# Side-chain changes in a nanobody directed at human FDXACB1

The surface of interest on human ferredoxin-fold anticodon-binding domain-containing protein 1 (FDXACB1) comprised exposed helical faces, neighbouring β-strands and a connecting loop, with charged and nonpolar side chains interspersed. All structures, and all verdicts on whether a change helped, harmed or spared binding, came from computation rather than measurement.

Target sequence: LYPPCYVHDVSFWIDQKKGFDELEFHTVARAVSQDTIISIQFLSRFQHPKTQQVSLCYRLTYQTCDKALTQQQVASMQSQFRKEIQQHLYVIPR

Starting nanobody sequence: QVQLQESGGGLVQPGGSLRLSCAASGFTFSSYAMYWVRQAPEKGLEWVSRISSSGSTIYYKDSVKGRFTVSRDNAKNTLYLQMNSLKPEDAAQYYCARDTYTYTYEGSVRTATWTFQYRGQGTQVTVSS

The two are predicted to dock like this:
């Protein structure tokens, strides 16, 4: 049997004037999850037709080889990740 | 060509300290985030610490937090790791690595995979009583 995978999406509004640093986004994900996030997929870009605000959506896959993850551990990592990207990347979660 | 050379490893007793250095050349060091990674017997590469290109953002693996301090000197193209309160489980070959992701695309979806392809030869840290 393969170790379980957990998949969580994150969506957020970006600050178009400051820009979005995707490399830092990946770095934050890696650091907060302690290498548990094994892939990050960019899913979509949405521009609100009235406000022109831009949101991005990414999918994070959590898995390890050396110990089992629980859904609670993954949820905690996802919650911390959402908090960290607000601080470091100036995004607003959706 | 990217060149990274680690130094400062050695044998210490539990509770001891070591300071690792990594000399970088062949790329604009100040433009890249850098990692310390380690490889112990029977394990793959394990991330230890990350420092942003400017040095303003720093992350540590939970197992070393509070004991290890990463720093960089962009004028000297050098990365450092101060290791205090060393434990037997810290024994490993330590590498500095440039932060790199490989992207693949499937339609409008892109997937990033993190790699440590740019790393030095490593420096051995041994902790024994």
């Amino acid at each position: 049997l393969y170790p379980p995978c957990y998949v969580h999406d994150v969506s957020f509004w970006i600050d178009q004037k400051k820009g979005f640093d995707e490399l830092e986004f990946h770095t934050v994900a890696r650091a907060v999850s302690q290498d548990t996030i094994i892939s990050i997929q960019f899913l979509s870009r949405f521009q609100h037709p009235k406000t022109q605000q831009v949101s991005l959506c990414y999918r994070l896959t959590y898995q390890t080889c050396d110990k089992a993850l629980t859904q609670q551990q993954v949820a905690s990592m996802q919650s911390q990740f959402r908090k960290e990207i607000q601080q470091h990347l100036y995004v607003i979660p959706r | 060509q990217v060149q990274l050379q680690e130094s400062g490893g050695g044998l210490v007793q539990p509770g001891g300290s070591l300071r690792l250095s990594c000399a970088a050349s062949g790329f604009t060091f100040s433009s890249y985030a850098m990692y310390w990674v380690r490889q112990a017997p029977e394990k793959g590469l394990e991330w230890v610490s990350r420092i942003s290109s400017s040095g303003s953002t720093i992350y540590y693996k939970d197992s070393v937090k509070g004991r290890f301090t990463v720093s960089r000197d962009n004028a000297k193209n050098t990365l450092y790791l101060q290791m205090n309160s060393l434990k037997p489980e810290d024994a490993a070959q330590y590498y500095c690595a440039r932060d790199t992701y490989t992207y693949t695309y499937e339609g409008s979806v892109r997937t990033a995979t993190w790699t440590f392809q740019y790393r030095g030869q490593g420096t051995q840290v041994t902790v024994s009583s």

Residues were numbered sequentially along each chain, without an antibody numbering scheme. Each step modified the incumbent, the best design up to that point. The starting nanobody had no reliably modelled position on the target.

## 1. Tyr103→Trp

The first change enlarged an aromatic residue in CDR3, the binder's third complementarity-determining loop, where Tyr103 had no assignable partner. The target was predicted to find this variant an equally poor partner. No credible binding arrangement emerged, and the starting design was retained.

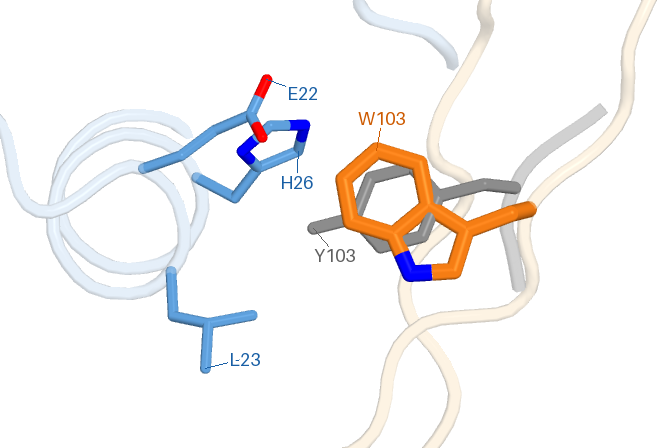
Tyr103→Trp is shown with the old side chain in gray, the new one in orange, and target residues Glu22, Leu23 and His26 in blue. The close-ups each come from a single predicted structure, whose polar contacts are dashed; the text follows the consensus of the predictions, so the two can differ.

## 2. Arg50→Thr, Lys61→Glu and Thr115→Ser

This step removed a charge in CDR2, reversed one in the framework and trimmed a CDR3 side chain, all at positions without defined contacts. Following these changes, the target was expected to be bound as poorly as by the incumbent. The complex remained too uncertain to interpret, and the set was discarded.

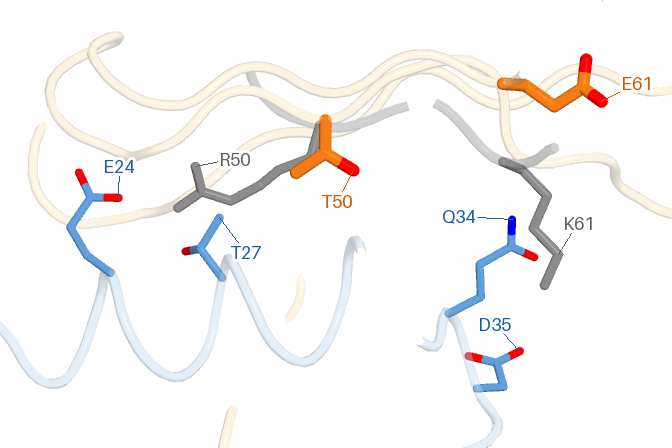
Arg50→Thr and Lys61→Glu are shown with target residues Glu24, Thr27, Gln34 and Asp35.

## 3. Phe116→Tyr

A hydroxyl was added to Phe116 of CDR3, whose contacts were likewise undefined. The change made predicted binding stronger. The nanobody now adopted a definite position, with Tyr116 lying against the target's Arg30 and hydrogen-bonding to it. This polar anchor plausibly helped settle the loop, and the variant became the incumbent.

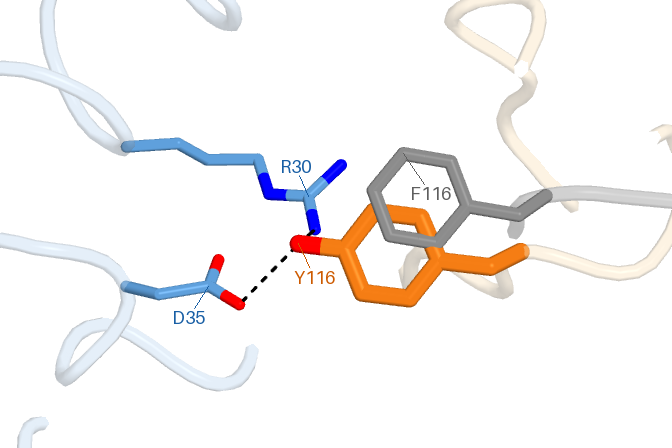
Phe116→Tyr is shown with target residues Arg30 and Asp35.

## 4. Arg50→Thr and Tyr116→Phe

Arg50 of CDR2 had rested against the target's Thr27 and Arg30, bringing like charges together. It became threonine, while the binder's Tyr116, hydrogen-bonded to Arg30, reverted to phenylalanine. Compared with the incumbent, the pair was predicted to enhance affinity greatly, and it was carried forward.

Thr50 only grazed Thr27, as Phe116 did Arg30. Elsewhere, the binder's Tyr59 gained packing against target Val32, and its Tyr101 a hydrogen bond to Arg30. Its Asp99 lost a hydrogen bond to Thr27, and its Trp114 lost contact with target His26.

The new incumbent differed from the start only by Arg50→Thr, which isolated that change and suggested relief of repulsion and crowding near Arg30. In step 2, an accompanying change had presumably masked the benefit.

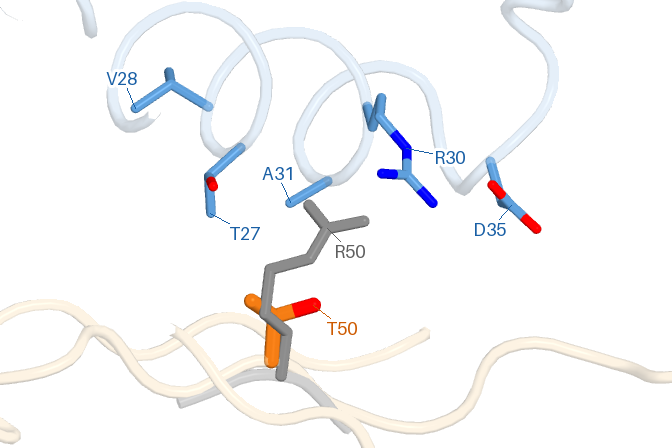
Arg50→Thr is shown with target residues Thr27, Val28, Arg30, Ala31 and Asp35.

## 5. Arg110→His and Thr111→Ser

Both changes fell in CDR3. Arg110 had formed a salt bridge with the target's Glu22 and met its Phe42 through packing and a backbone hydrogen bond, while Thr111 had touched and hydrogen-bonded to target Gln41. When both were replaced, modelled binding weakened sharply, and the variant was rejected.

No dependable arrangement survived. Histidine, shorter and mostly neutral, probably could not sustain the salt bridge, and serine favors extended strands less than threonine does, but their effects were not separated.

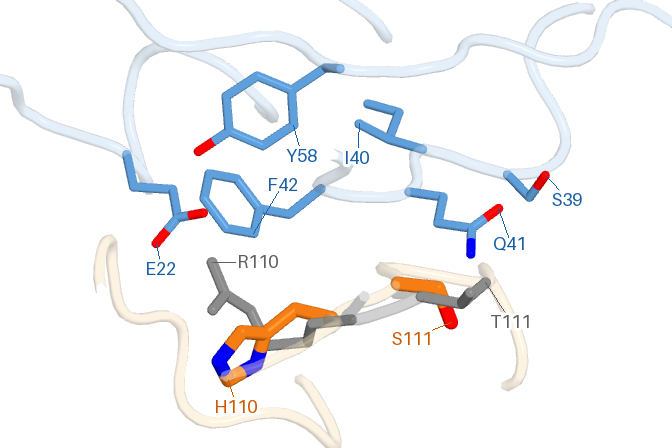
Arg110→His and Thr111→Ser are shown with target residues including Glu22, Gln41 and Phe42.

## 6. Ala112→Ser

Ala112 of CDR3 had paired, backbone to backbone, with Ile40 in a target strand. With serine there, the target was predicted to find the nanobody a far looser partner, so alanine stayed.

Ser112 kept the backbone bond and added packing and a hydrogen bond to target His26, so the contacts alone did not explain the loss. Possibly the hydroxyl was costly to bury or strained the close strand pairing.

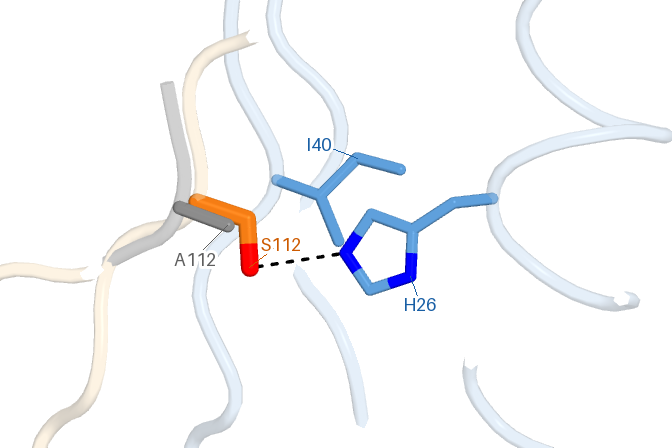
Ala112→Ser is shown with target residues His26 and Ile40.

## 7. Thr115→Gly

This change removed the side chain of Thr115, a CDR3 residue without lasting target contact. Afterwards, the target was expected to be bound about as well as by the incumbent, which was kept.

Glycine also found no partner. The binder's Trp47 lost contact with target Asp35, and its Tyr60 and Asp62 lost backbone hydrogen bonds to target Gln34, apparently at little net cost.

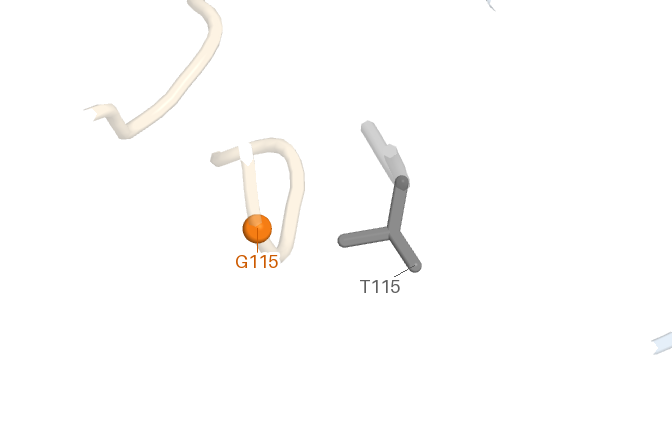
Thr115→Gly is shown with the old binder superimposed on the new pose and no target residue near enough to draw.

## 8. Ser52→Asn, Ser54→Gly and Thr115→Ser

Of the binder residues changed here, only Ser52 of CDR2 had reached the target, brushing its Glu24. The changes made predicted binding essentially no different and were not adopted. Asn52 hydrogen-bonded to Glu24, while Gly54 and Ser115 remained unengaged. The new bond may have merely replaced bonds to water.

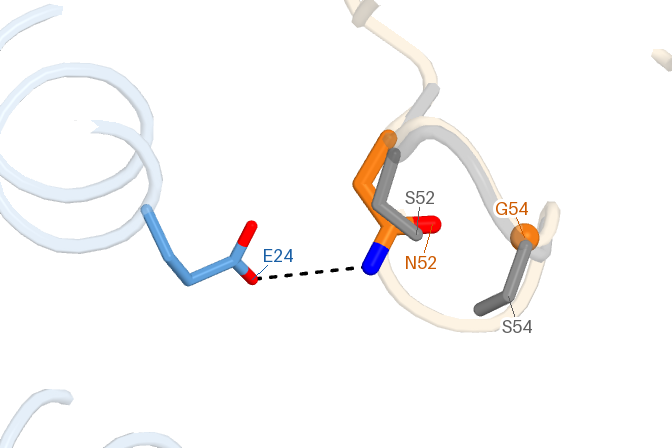
Ser52→Asn and Ser54→Gly are shown with target residue Glu24.

## 9. Thr100→Val, Thr115→Ser and Phe116→Tyr

Within CDR3, Thr100 and Thr115 had lacked steady partners, and Phe116 had only skimmed the target's Arg30. Relative to the incumbent, their joint replacement was predicted to enhance affinity, and all three changes were kept.

Tyr116 now hydrogen-bonded to target Asp35, and the binder's Tyr35 gained a hydrogen bond to Arg30. Val100 and Ser115 made no persistent contact. A contribution from the tyrosine hydroxyl would agree with step 3, although this combination could not establish which change was responsible.

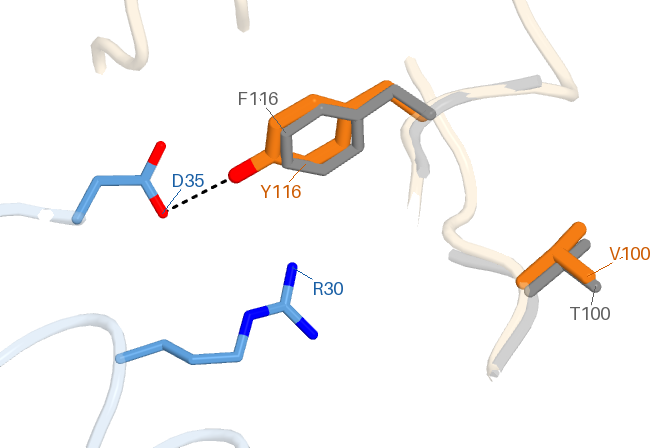
Phe116→Tyr and Thr100→Val are shown with target residues Arg30 and Asp35.

## 10. Ser52→Asn, Ser54→Gly and Val100→Ile

The binder's Ser52 had lightly touched target Glu24, whereas its Ser54 and Val100 had no regular partners. When these changes were applied, modelled binding persisted almost unchanged, and the incumbent stood. Asn52 packed against Glu24 and hydrogen-bonded to it. Gly54 and Ile100 stayed clear of the target, so isoleucine's extra bulk probably had nothing to grip.

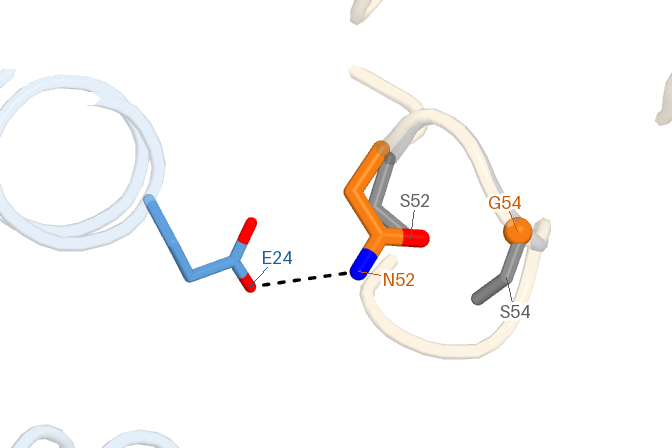
Ser52→Asn and Ser54→Gly are drawn beside the target's Glu24.

## 11. Ser52→Asn and Ser54→Gly

The CDR2 pair was next changed alone, from a Ser52 that grazed target Glu24 and an unengaged Ser54. The target was predicted to find this variant much the same partner, and it was set aside.

Asn52 again met Glu24 through packing and a hydrogen bond. The binder's Thr57 also bonded to Glu24, and its Tyr116 to target Arg30. Desolvation may have offset these additional polar contacts.

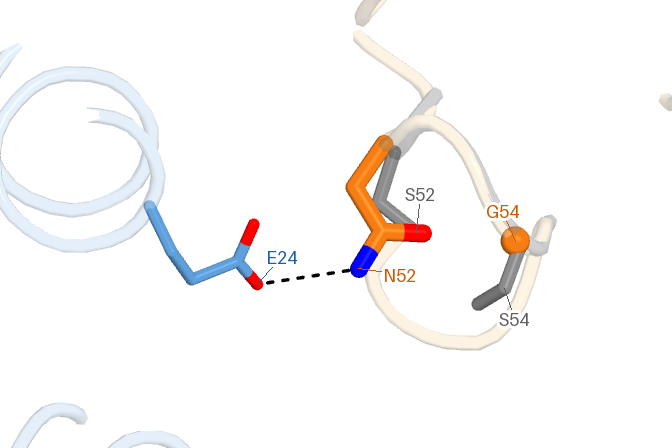
The target's Glu24 is shown alongside Ser52→Asn and Ser54→Gly.

## 12. Thr57→Ile, Ile58→Thr and Lys61→Ala

In CDR2, Thr57 had lain against target His88 and hydrogen-bonded to it, while Ile58 had no stable contact. Framework Lys61 had just reached target Gln34. Following their replacement, the target was expected to be bound roughly as well as by the incumbent, which remained.

Ile57 kept the packing without the hydrogen bond, Thr58 stayed unengaged, and Ala61 still brushed Gln34, although the binder's Asp62 lost a hydrogen bond to that residue. Tolerance of Ala61 here, and of Ser115 earlier, pointed to Glu61 as the likely obstacle in step 2, perhaps through repulsion from target Asp35.

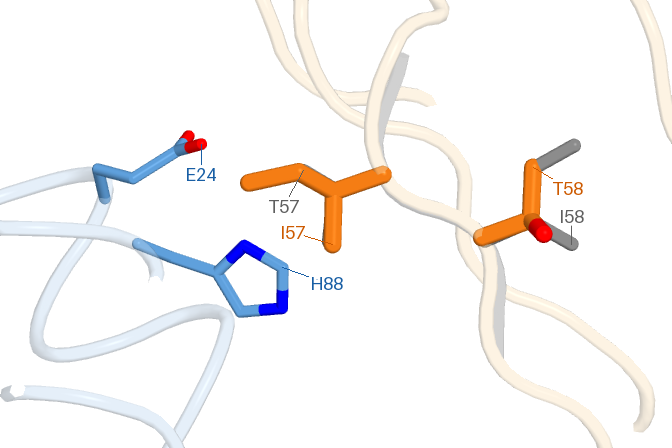
Thr57→Ile and Ile58→Thr are shown with target residues Glu24 and His88.

## 13. Ala33→Thr and Ser53→Arg

Ala33 of CDR1 had made glancing contact with target Thr27, and Ser53 of CDR2 had no steady partner. Enlarging both made computed binding scarcely different, and neither change was kept. Thr33 remained marginal, while Arg53 formed a salt bridge with target Asp21. Such peripheral ion pairs are often screened by water, which could explain the lack of gain.

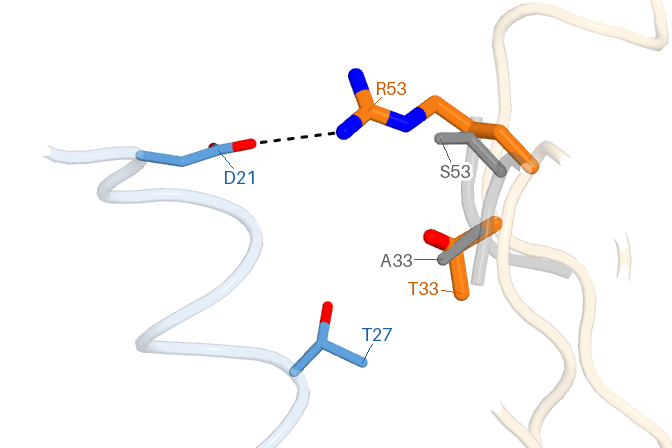
Ala33→Thr and Ser53→Arg are shown with target residues Asp21 and Thr27.

## 14. Ala33→Thr and Ser52→Asn

The binder's Ala33 and Ser52 had skimmed the target's Thr27 and Glu24, respectively. Compared with the incumbent, this pair of changes was predicted to roughly preserve affinity, and it was not adopted. Thr33 still grazed Thr27, Asn52 had no lasting contact, and the binder's Tyr35 lost its hydrogen bond to target Arg30. Asparagine's earlier bond to Glu24 thus appeared dispensable.

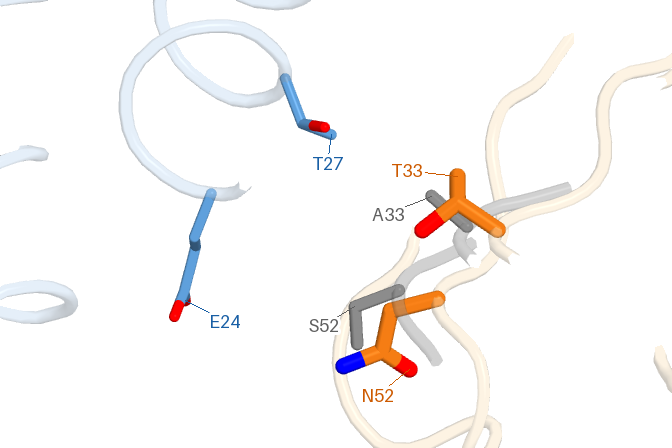
Ala33→Thr and Ser52→Asn are shown with target residues Glu24 and Thr27.

## The resulting design and the target's preferences

The best design arose in step 9. It carried Arg50→Thr, Thr100→Val, Thr115→Ser and Phe116→Tyr, and was predicted to bind far better than the start.

Final sequence: QVQLQESGGGLVQPGGSLRLSCAASGFTFSSYAMYWVRQAPEKGLEWVSTISSSGSTIYYKDSVKGRFTVSRDNAKNTLYLQMNSLKPEDAAQYYCARDVYTYTYEGSVRTATWSYQYRGQGTQVTVSS

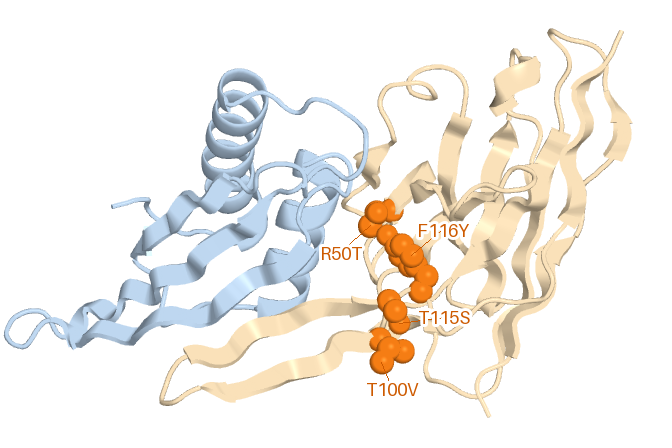
The whole final complex is shown with the target in pale blue, the binder in pale orange, and side chains differing from the start as orange spheres.

The predictions favored a binder that accommodated the target's Arg30. This meant a small, neutral residue at binder position 50, an acidic Asp99 for a salt bridge, Tyr35 and Tyr101 for hydrogen bonds, and a broad Trp114 ring spanning Arg30 and target residues 37–40. Tyrosine at binder position 116 offered a further bond to target Asp35.

They also favored CDR3 residues 109–113 lying along the target's strand, with a long, cationic Arg110 reaching target Glu22, Thr111 engaging target Gln41, and a small Ala112 pairing with target Ile40. Elsewhere, the binder's aromatic Trp47 and Tyr59 covered the patch around target Ala31, with Tyr59 also bonding to target Glu84, while its Tyr60 and Asp62 met target Gln34.

The predictions disfavored arginine at binder position 50, serine at 112, the joint shortening of Arg110 and Thr111 and, more tentatively, glutamate at 61. Extra polar contacts from binder positions 52 and 53 were tolerated but brought no evident predicted benefit.